User: My target is a bacterial transposon-transfer assisting protein.

Target sequence: MNIRFTIEEENIIAIYAEDSRETTLENILAAMPYMDEDMRQLAAAAVKKLQAMTDSEFSEREFILTDEE

Starting nanobody: EVQLLESGGGLVQPGGSLRLSCAASGFLFRYYGMSWVRQAPGKGPEWVSGISGNGSSTYYADSVKGRFTISRDNSKNTLYLQMNSLRAEDTAVYYCARGKPEPSLEGVDYRGQGTLVTVSS

How does the nanobody sit on it?

Model: All structures and outcomes here are computed, not measured. Numbering runs sequentially along each chain, with no antibody scheme.

In CDR1, L28 rests on target N11 and D67, and R30 forms a salt bridge with target E8. Binder Y31 lies against target N11, I15 and M39, hydrogen-bonding to N11, while binder Y32 touches target I15. In CDR2, S52, G53, N54 and S56 hydrogen-bond to target D36, a loop residue. In CDR3, E102 leans on target Y34.

Each variant mutates the best nanobody so far, the incumbent, and is compared with it.

User: What does Y32M/P103L do? Y32 touches target I15, and P103 has no steady partner.

Model: It ranks far worse, so the start remains the incumbent. No reliable pose emerges. Methionine may cover the helical I15 less well than a ring, but the mutations cannot be separated.

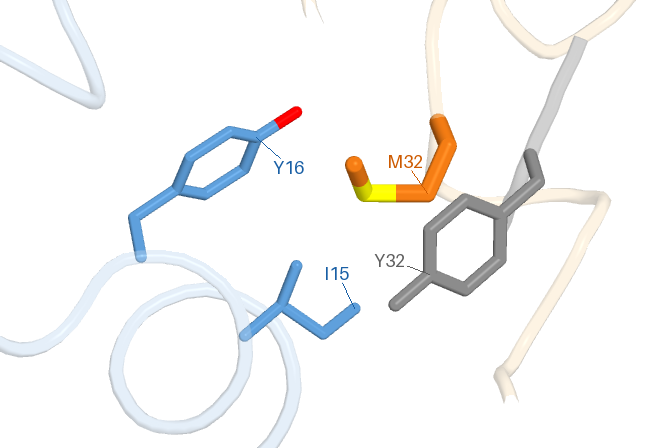
Y32M is shown near target I15 and Y16, with the old side chain gray, the new one orange and target residues blue. These views use one predicted model apiece and draw its polar contacts as dashes; the description keeps to bonds found in a majority of the models.

User: And N54G/G107D? N54 lies against target D36 and bonds to it through the backbone; G107 has no stable contact.

Model: This is predicted to be advantageous and becomes the incumbent. G54 keeps the backbone bond, and D107 has no partner. Binder R30 gains a salt bridge to target E68, and binder Y31 moves its hydrogen bond there from target N11, while L28 leaves target D67. Glycine may ease the CDR2 turn, though neither mutation is isolated.

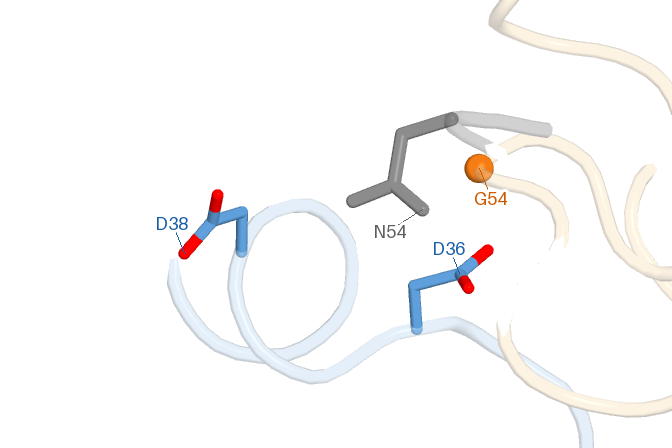
N54G appears beside target D36 and D38.

User: K100G/E102I/P103V? K100 grazes target I15 and Y16; the other two rest on target Y34.

Model: The set is predicted to be tolerated, ranking about level, and is not kept. None of the new residues holds a steady contact, which suggests these CDR3 contacts contribute little in this design.

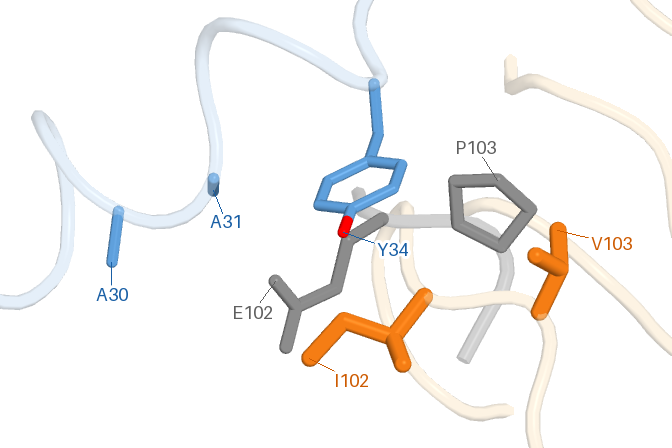
E102I/P103V is shown with target A30, A31 and Y34.

User: How about Y32R/G55E? Y32 touches target I15, and the G55 backbone bonds to target D36.

Model: Expect it to hurt badly. The complex has no dependable placement. Glutamate could strain the turn or repel target D36, but this pair alone cannot assign blame.

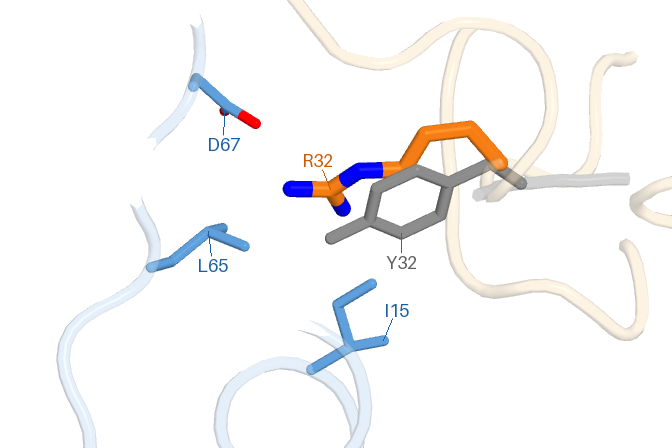
Y32R is drawn with target I15, L65 and D67.

User: R30F/G54Y? R30 bridges to target E8 and E68, and the G54 backbone bonds to target D36.

Model: This variant ranks far worse. Its pose is uncertain. Phenylalanine cannot pair with the two acids, and tyrosine may crowd the turn.

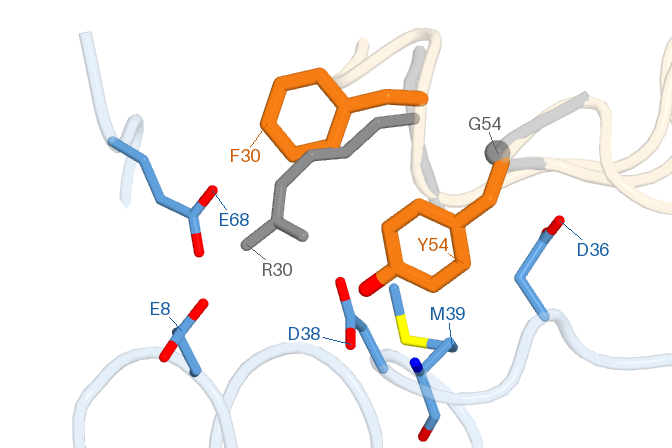
R30F/G54Y is laid onto the earlier pose near target E8, D36 and E68.

User: What of R30N/Y31S? R30 holds those salt bridges; Y31 contacts target N11, I15, M39 and E68.

Model: It is predicted to be severely damaging. No convincing pose remains, plausibly because CDR1 loses both a positive charge and a broad packing surface.

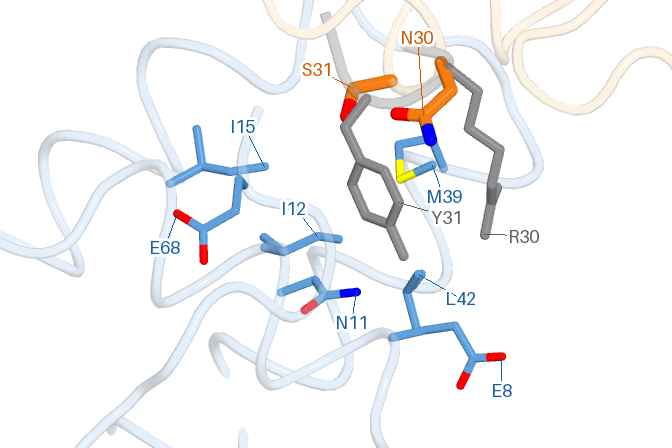
R30N/Y31S appears with target E8, N11, I15, M39 and E68.

User: Y31K/S52R/G54S? Y31 covers that same patch, while S52 and G54 hydrogen-bond to target D36.

Model: The ranking is far worse. The nanobody cannot be placed reliably. Lysine probably replaces the ring poorly, and arginine may be too long for the serine's site despite its complementary charge.

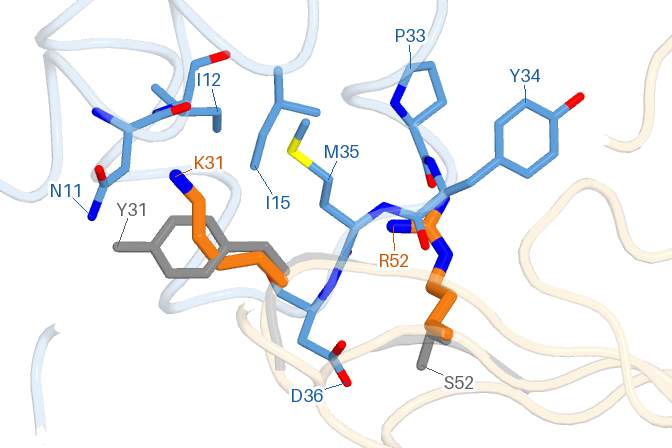
Y31K/S52R is overlaid on the earlier pose beside target N11, I15 and D36.

User: L28I/S52L? L28 touches target N11, and S52 hydrogen-bonds to target D36.

Model: These are expected to hurt greatly. There is no trustworthy pose. Leucine at 52 removes a hydroxyl beside a carboxylate, a likely cost, though the altered branching at 28 could also matter.

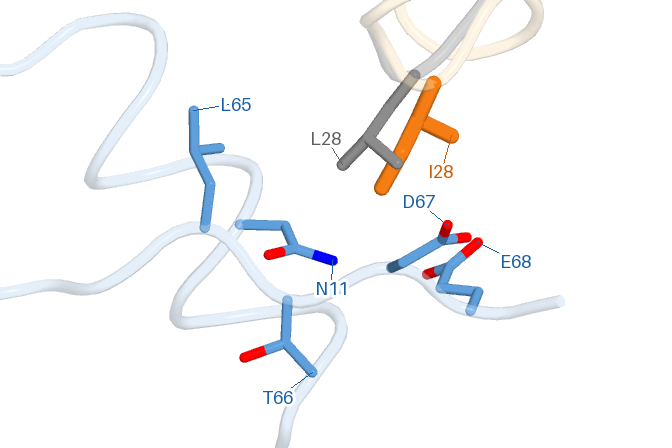
L28I is laid onto the earlier pose near target N11, L65 and D67.

User: Y32R/P101K? Y32 rests on target I15, and P101 on target Y16.

Model: It ranks far better and becomes the incumbent. R32 still touches target I15. K101 lies along target Y16, N27 and A31 and hydrogen-bonds to N27. Binder L28 regains target D67, while Y31 recovers its bond to target N11 and adds target I12.

Lysine plausibly suits this helical surface because its long carbon chain packs while its amine reaches a polar partner. Neither mutation is isolated, but Y32R is evidently compatible with a good rank, casting suspicion on G55E earlier.

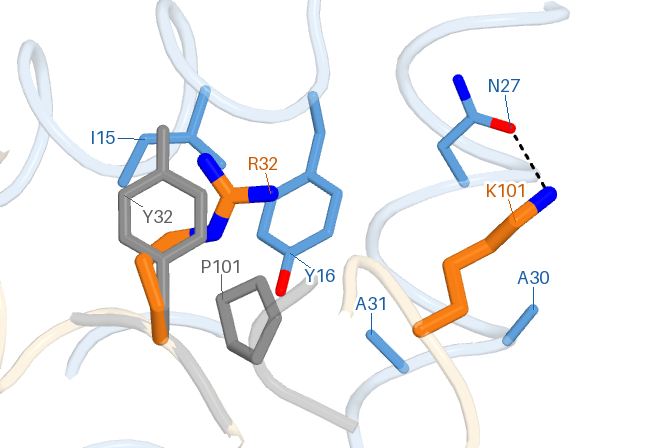
Y32R/P101K is shown with target I15, Y16, N27 and A31, the old binder laid onto the new pose.

User: R30N/R32L? R30 pairs with target E8 and E68, and R32 touches target I15.

Model: The pair is predicted to be very damaging. The pose shifts, with N30 only brushing target M39 and L32 skimming target I15 and Y16. Binder Y31 loses its bond to target E68, and K101 its packing against target Y16 and N27. The salt bridges may have held the nanobody in register.

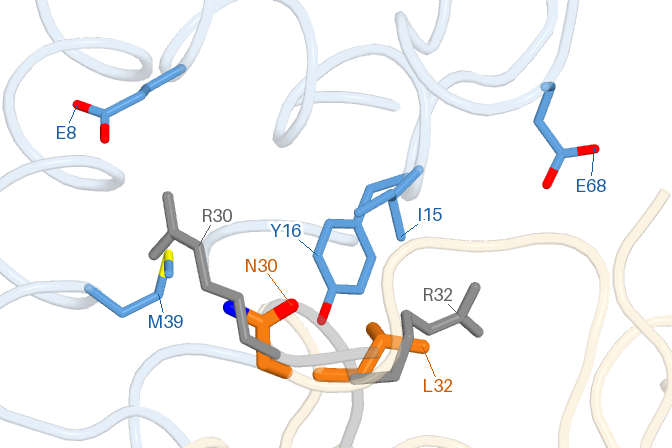
R30N/R32L is drawn with target E8, I15, M39 and E68.

User: Y31W/S52N/G53S? Y31 contacts target N11, I12, I15, M39 and E68; the others hydrogen-bond to target D36.

Model: It ranks far worse. W31 spreads across target E8, N11, I12, I15, M39 and L42, but lacks tyrosine's hydrogen bonds to target N11 and E68. N52 and S53 both bond to target D36, N52 also to the target Y34 backbone, and L28 adds target L65. Such plentiful contacts do not readily explain the drop, although the missing tyrosine hydroxyl may contribute.

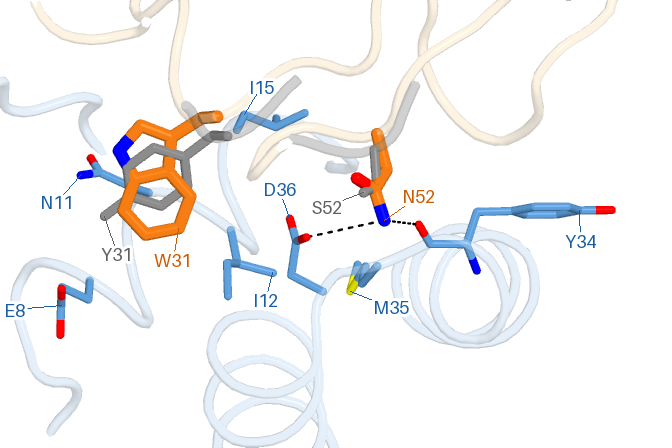
Y31W/S52N appears among target E8, N11, I15, Y34 and D36.

User: K101H/E102W? K101 spans target Y16, N27 and A31, and E102 leans on target Y34.

Model: This is expected to hurt. Both keep their packing partners, but H101 makes no hydrogen bond to target N27. That loss, or tryptophan's bulk, may be responsible.

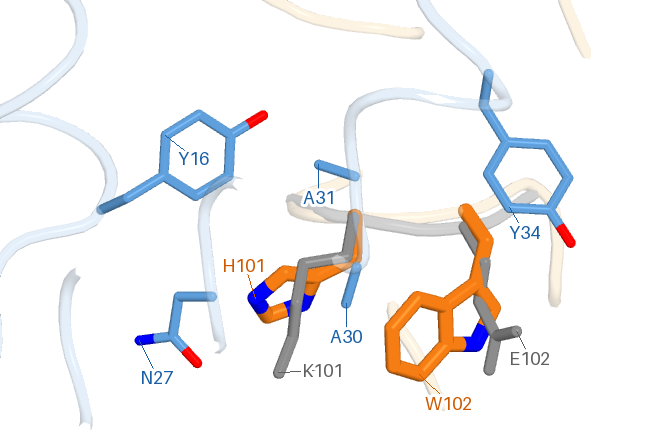
K101H/E102W is shown against target Y16, N27, A31 and Y34.

User: Y59F/K101N? Y59 grazes target Y34, and K101 has the contacts just described.

Model: The variant ranks worse. F59 still grazes target Y34, while N101 retains only target A31. Asparagine seems too short to span this surface.

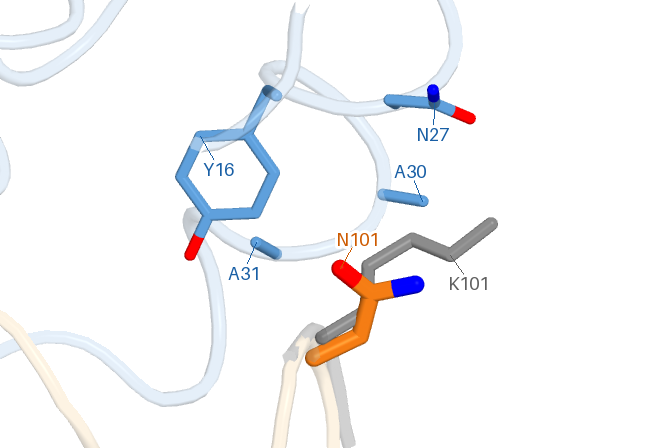
K101N is drawn with target Y16, N27 and A31.

User: Y59N/E102D? Both old residues meet target Y34, Y59 only faintly.

Model: Together they are predicted to be highly damaging. No credible pose results. Shorter polar side chains may cover the target's ring poorly, but such modest contacts hardly explain so large a fall.

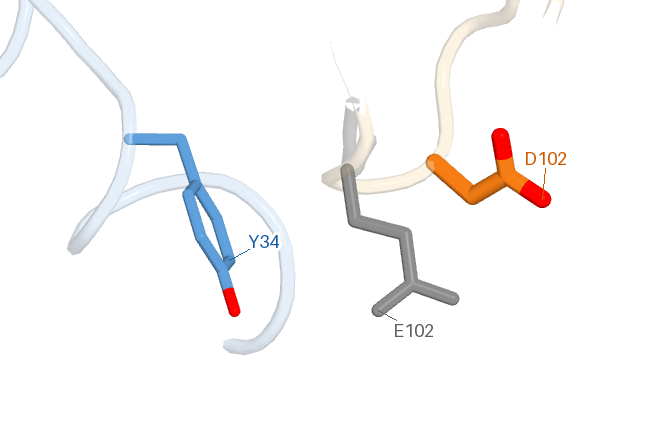
E102D appears beside target Y34.

User: Y31T/K101M? Y31 bonds to target N11 and E68, K101 to target N27, and both pack broadly.

Model: That ranks far worse. The placement becomes unreliable. Threonine lacks the ring's reach and methionine lacks the amine, so two anchors probably suffer at once.

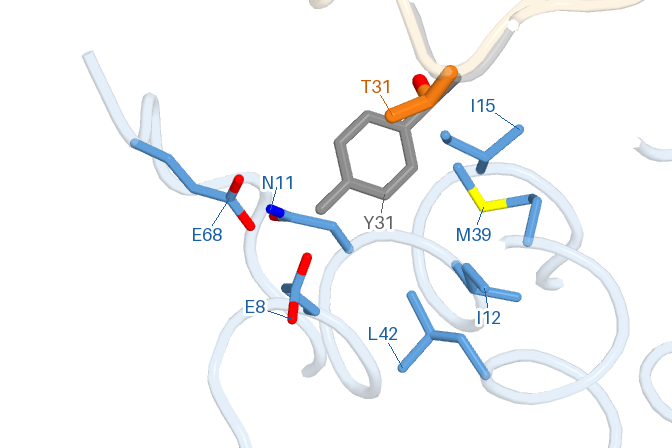
Y31T is overlaid on the earlier pose near target N11, I15, M39 and E68.

User: G53L/S57R? The G53 backbone bonds to target D36, which S57 only brushes.

Model: They are expected to hurt severely. The prediction settles on no clear pose, perhaps because large side chains disturb the turn around target D36.

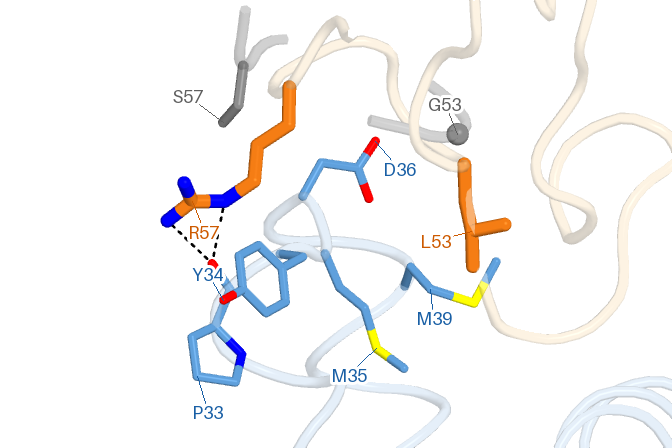
G53L/S57R is shown with target Y34, M35 and D36.

User: R32Y/G33I/S56D? R32 touches target I15, G33 has no steady partner, and S56 bonds to target D36 through backbone and side chain.

Model: The combination ranks better and becomes the incumbent. Y32 rests on target I15, I33 grazes target Y34, and binder K100 gains a hydrogen bond to the target I15 backbone. D56 keeps the backbone bond and lies against target D36, bringing like charges close. Binder G53 and G55 lose their bonds to that aspartate, and L28 loses target D67.

The contacts do not clearly explain the gain. The mutations at 32 and 33 may outweigh a cost at 56.

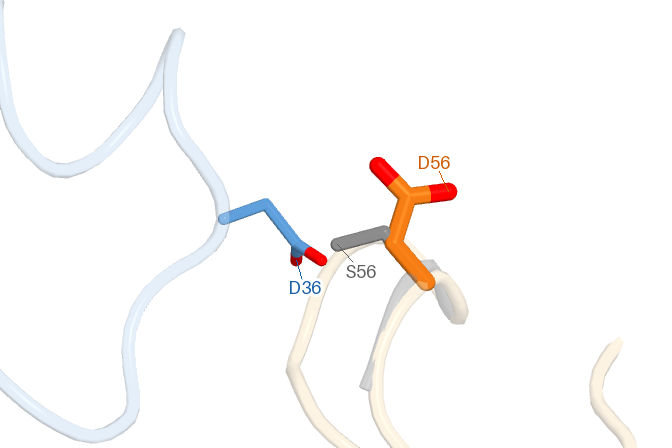
S56D is drawn next to target D36.

User: K101I/E102A? K101 now touches and hydrogen-bonds to target N27; E102 rests on target Y34.

Model: This is predicted to be tolerated, with rank essentially unchanged, so the incumbent stays. I101 covers target Y16, N27, A30 and A31. Binder A102 and Y59 lie against target Y34, and K100 adds packing with target I15. Wider nonpolar contact may offset the lost hydrogen bond.

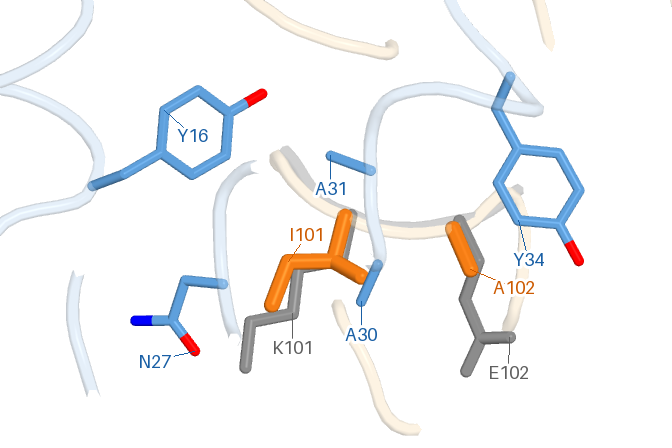
K101I/E102A appears with target Y16, N27, A30, A31 and Y34.

User: Which design ranks best overall?

Model: The one carrying G33I/N54G/S56D/P101K/G107D, with position 32 back to tyrosine. It ranks far better than the start, and its interface is confidently predicted.

Final sequence: EVQLLESGGGLVQPGGSLRLSCAASGFLFRYYIMSWVRQAPGKGPEWVSGISGGGDSTYYADSVKGRFTISRDNSKNTLYLQMNSLRAEDTAVYYCARGKKEPSLEDVDYRGQGTLVTVSS

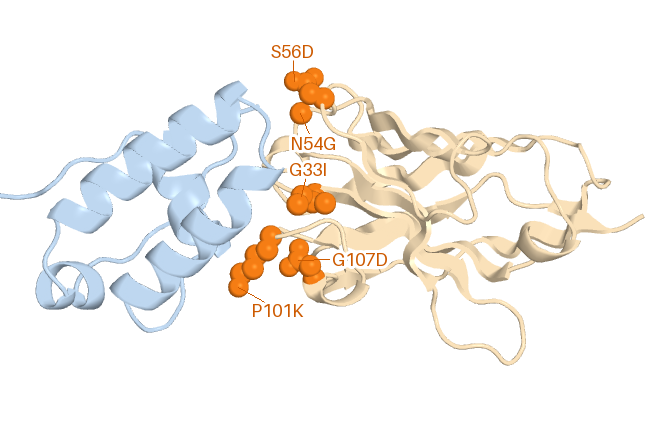
The final complex shows the target in pale blue and the binder in pale orange, with side chains that differ from the start as orange spheres.

User: What does this target want from a binder?

Model: Mutations came in groups, so individual preferences are inferences. In CDR1, the predictions favor arginine at 30 for target E8 and E68, and tyrosine at 31, whose ring covers target I12, I15 and M39 while its hydroxyl finds a polar partner. Leucine at 28 meets target N11, and either tyrosine or arginine at 32 can cover target I15.

In CDR2, they favor a compact turn offering hydrogen bonds to target D36, with serine at 52 and glycines from 53 to 55.

In CDR3, the best model has K100 bonding to target I15 and Y16. Position 101 favors lysine reaching target N27, or isoleucine packing broadly around it. Positions 102 and 103, facing target Y34, accept some substitutions.

The predictions disfavor variants that replace binder Y31, remove the charge at 30, crowd the CDR2 turn, or put short polar residues at 101 or 102.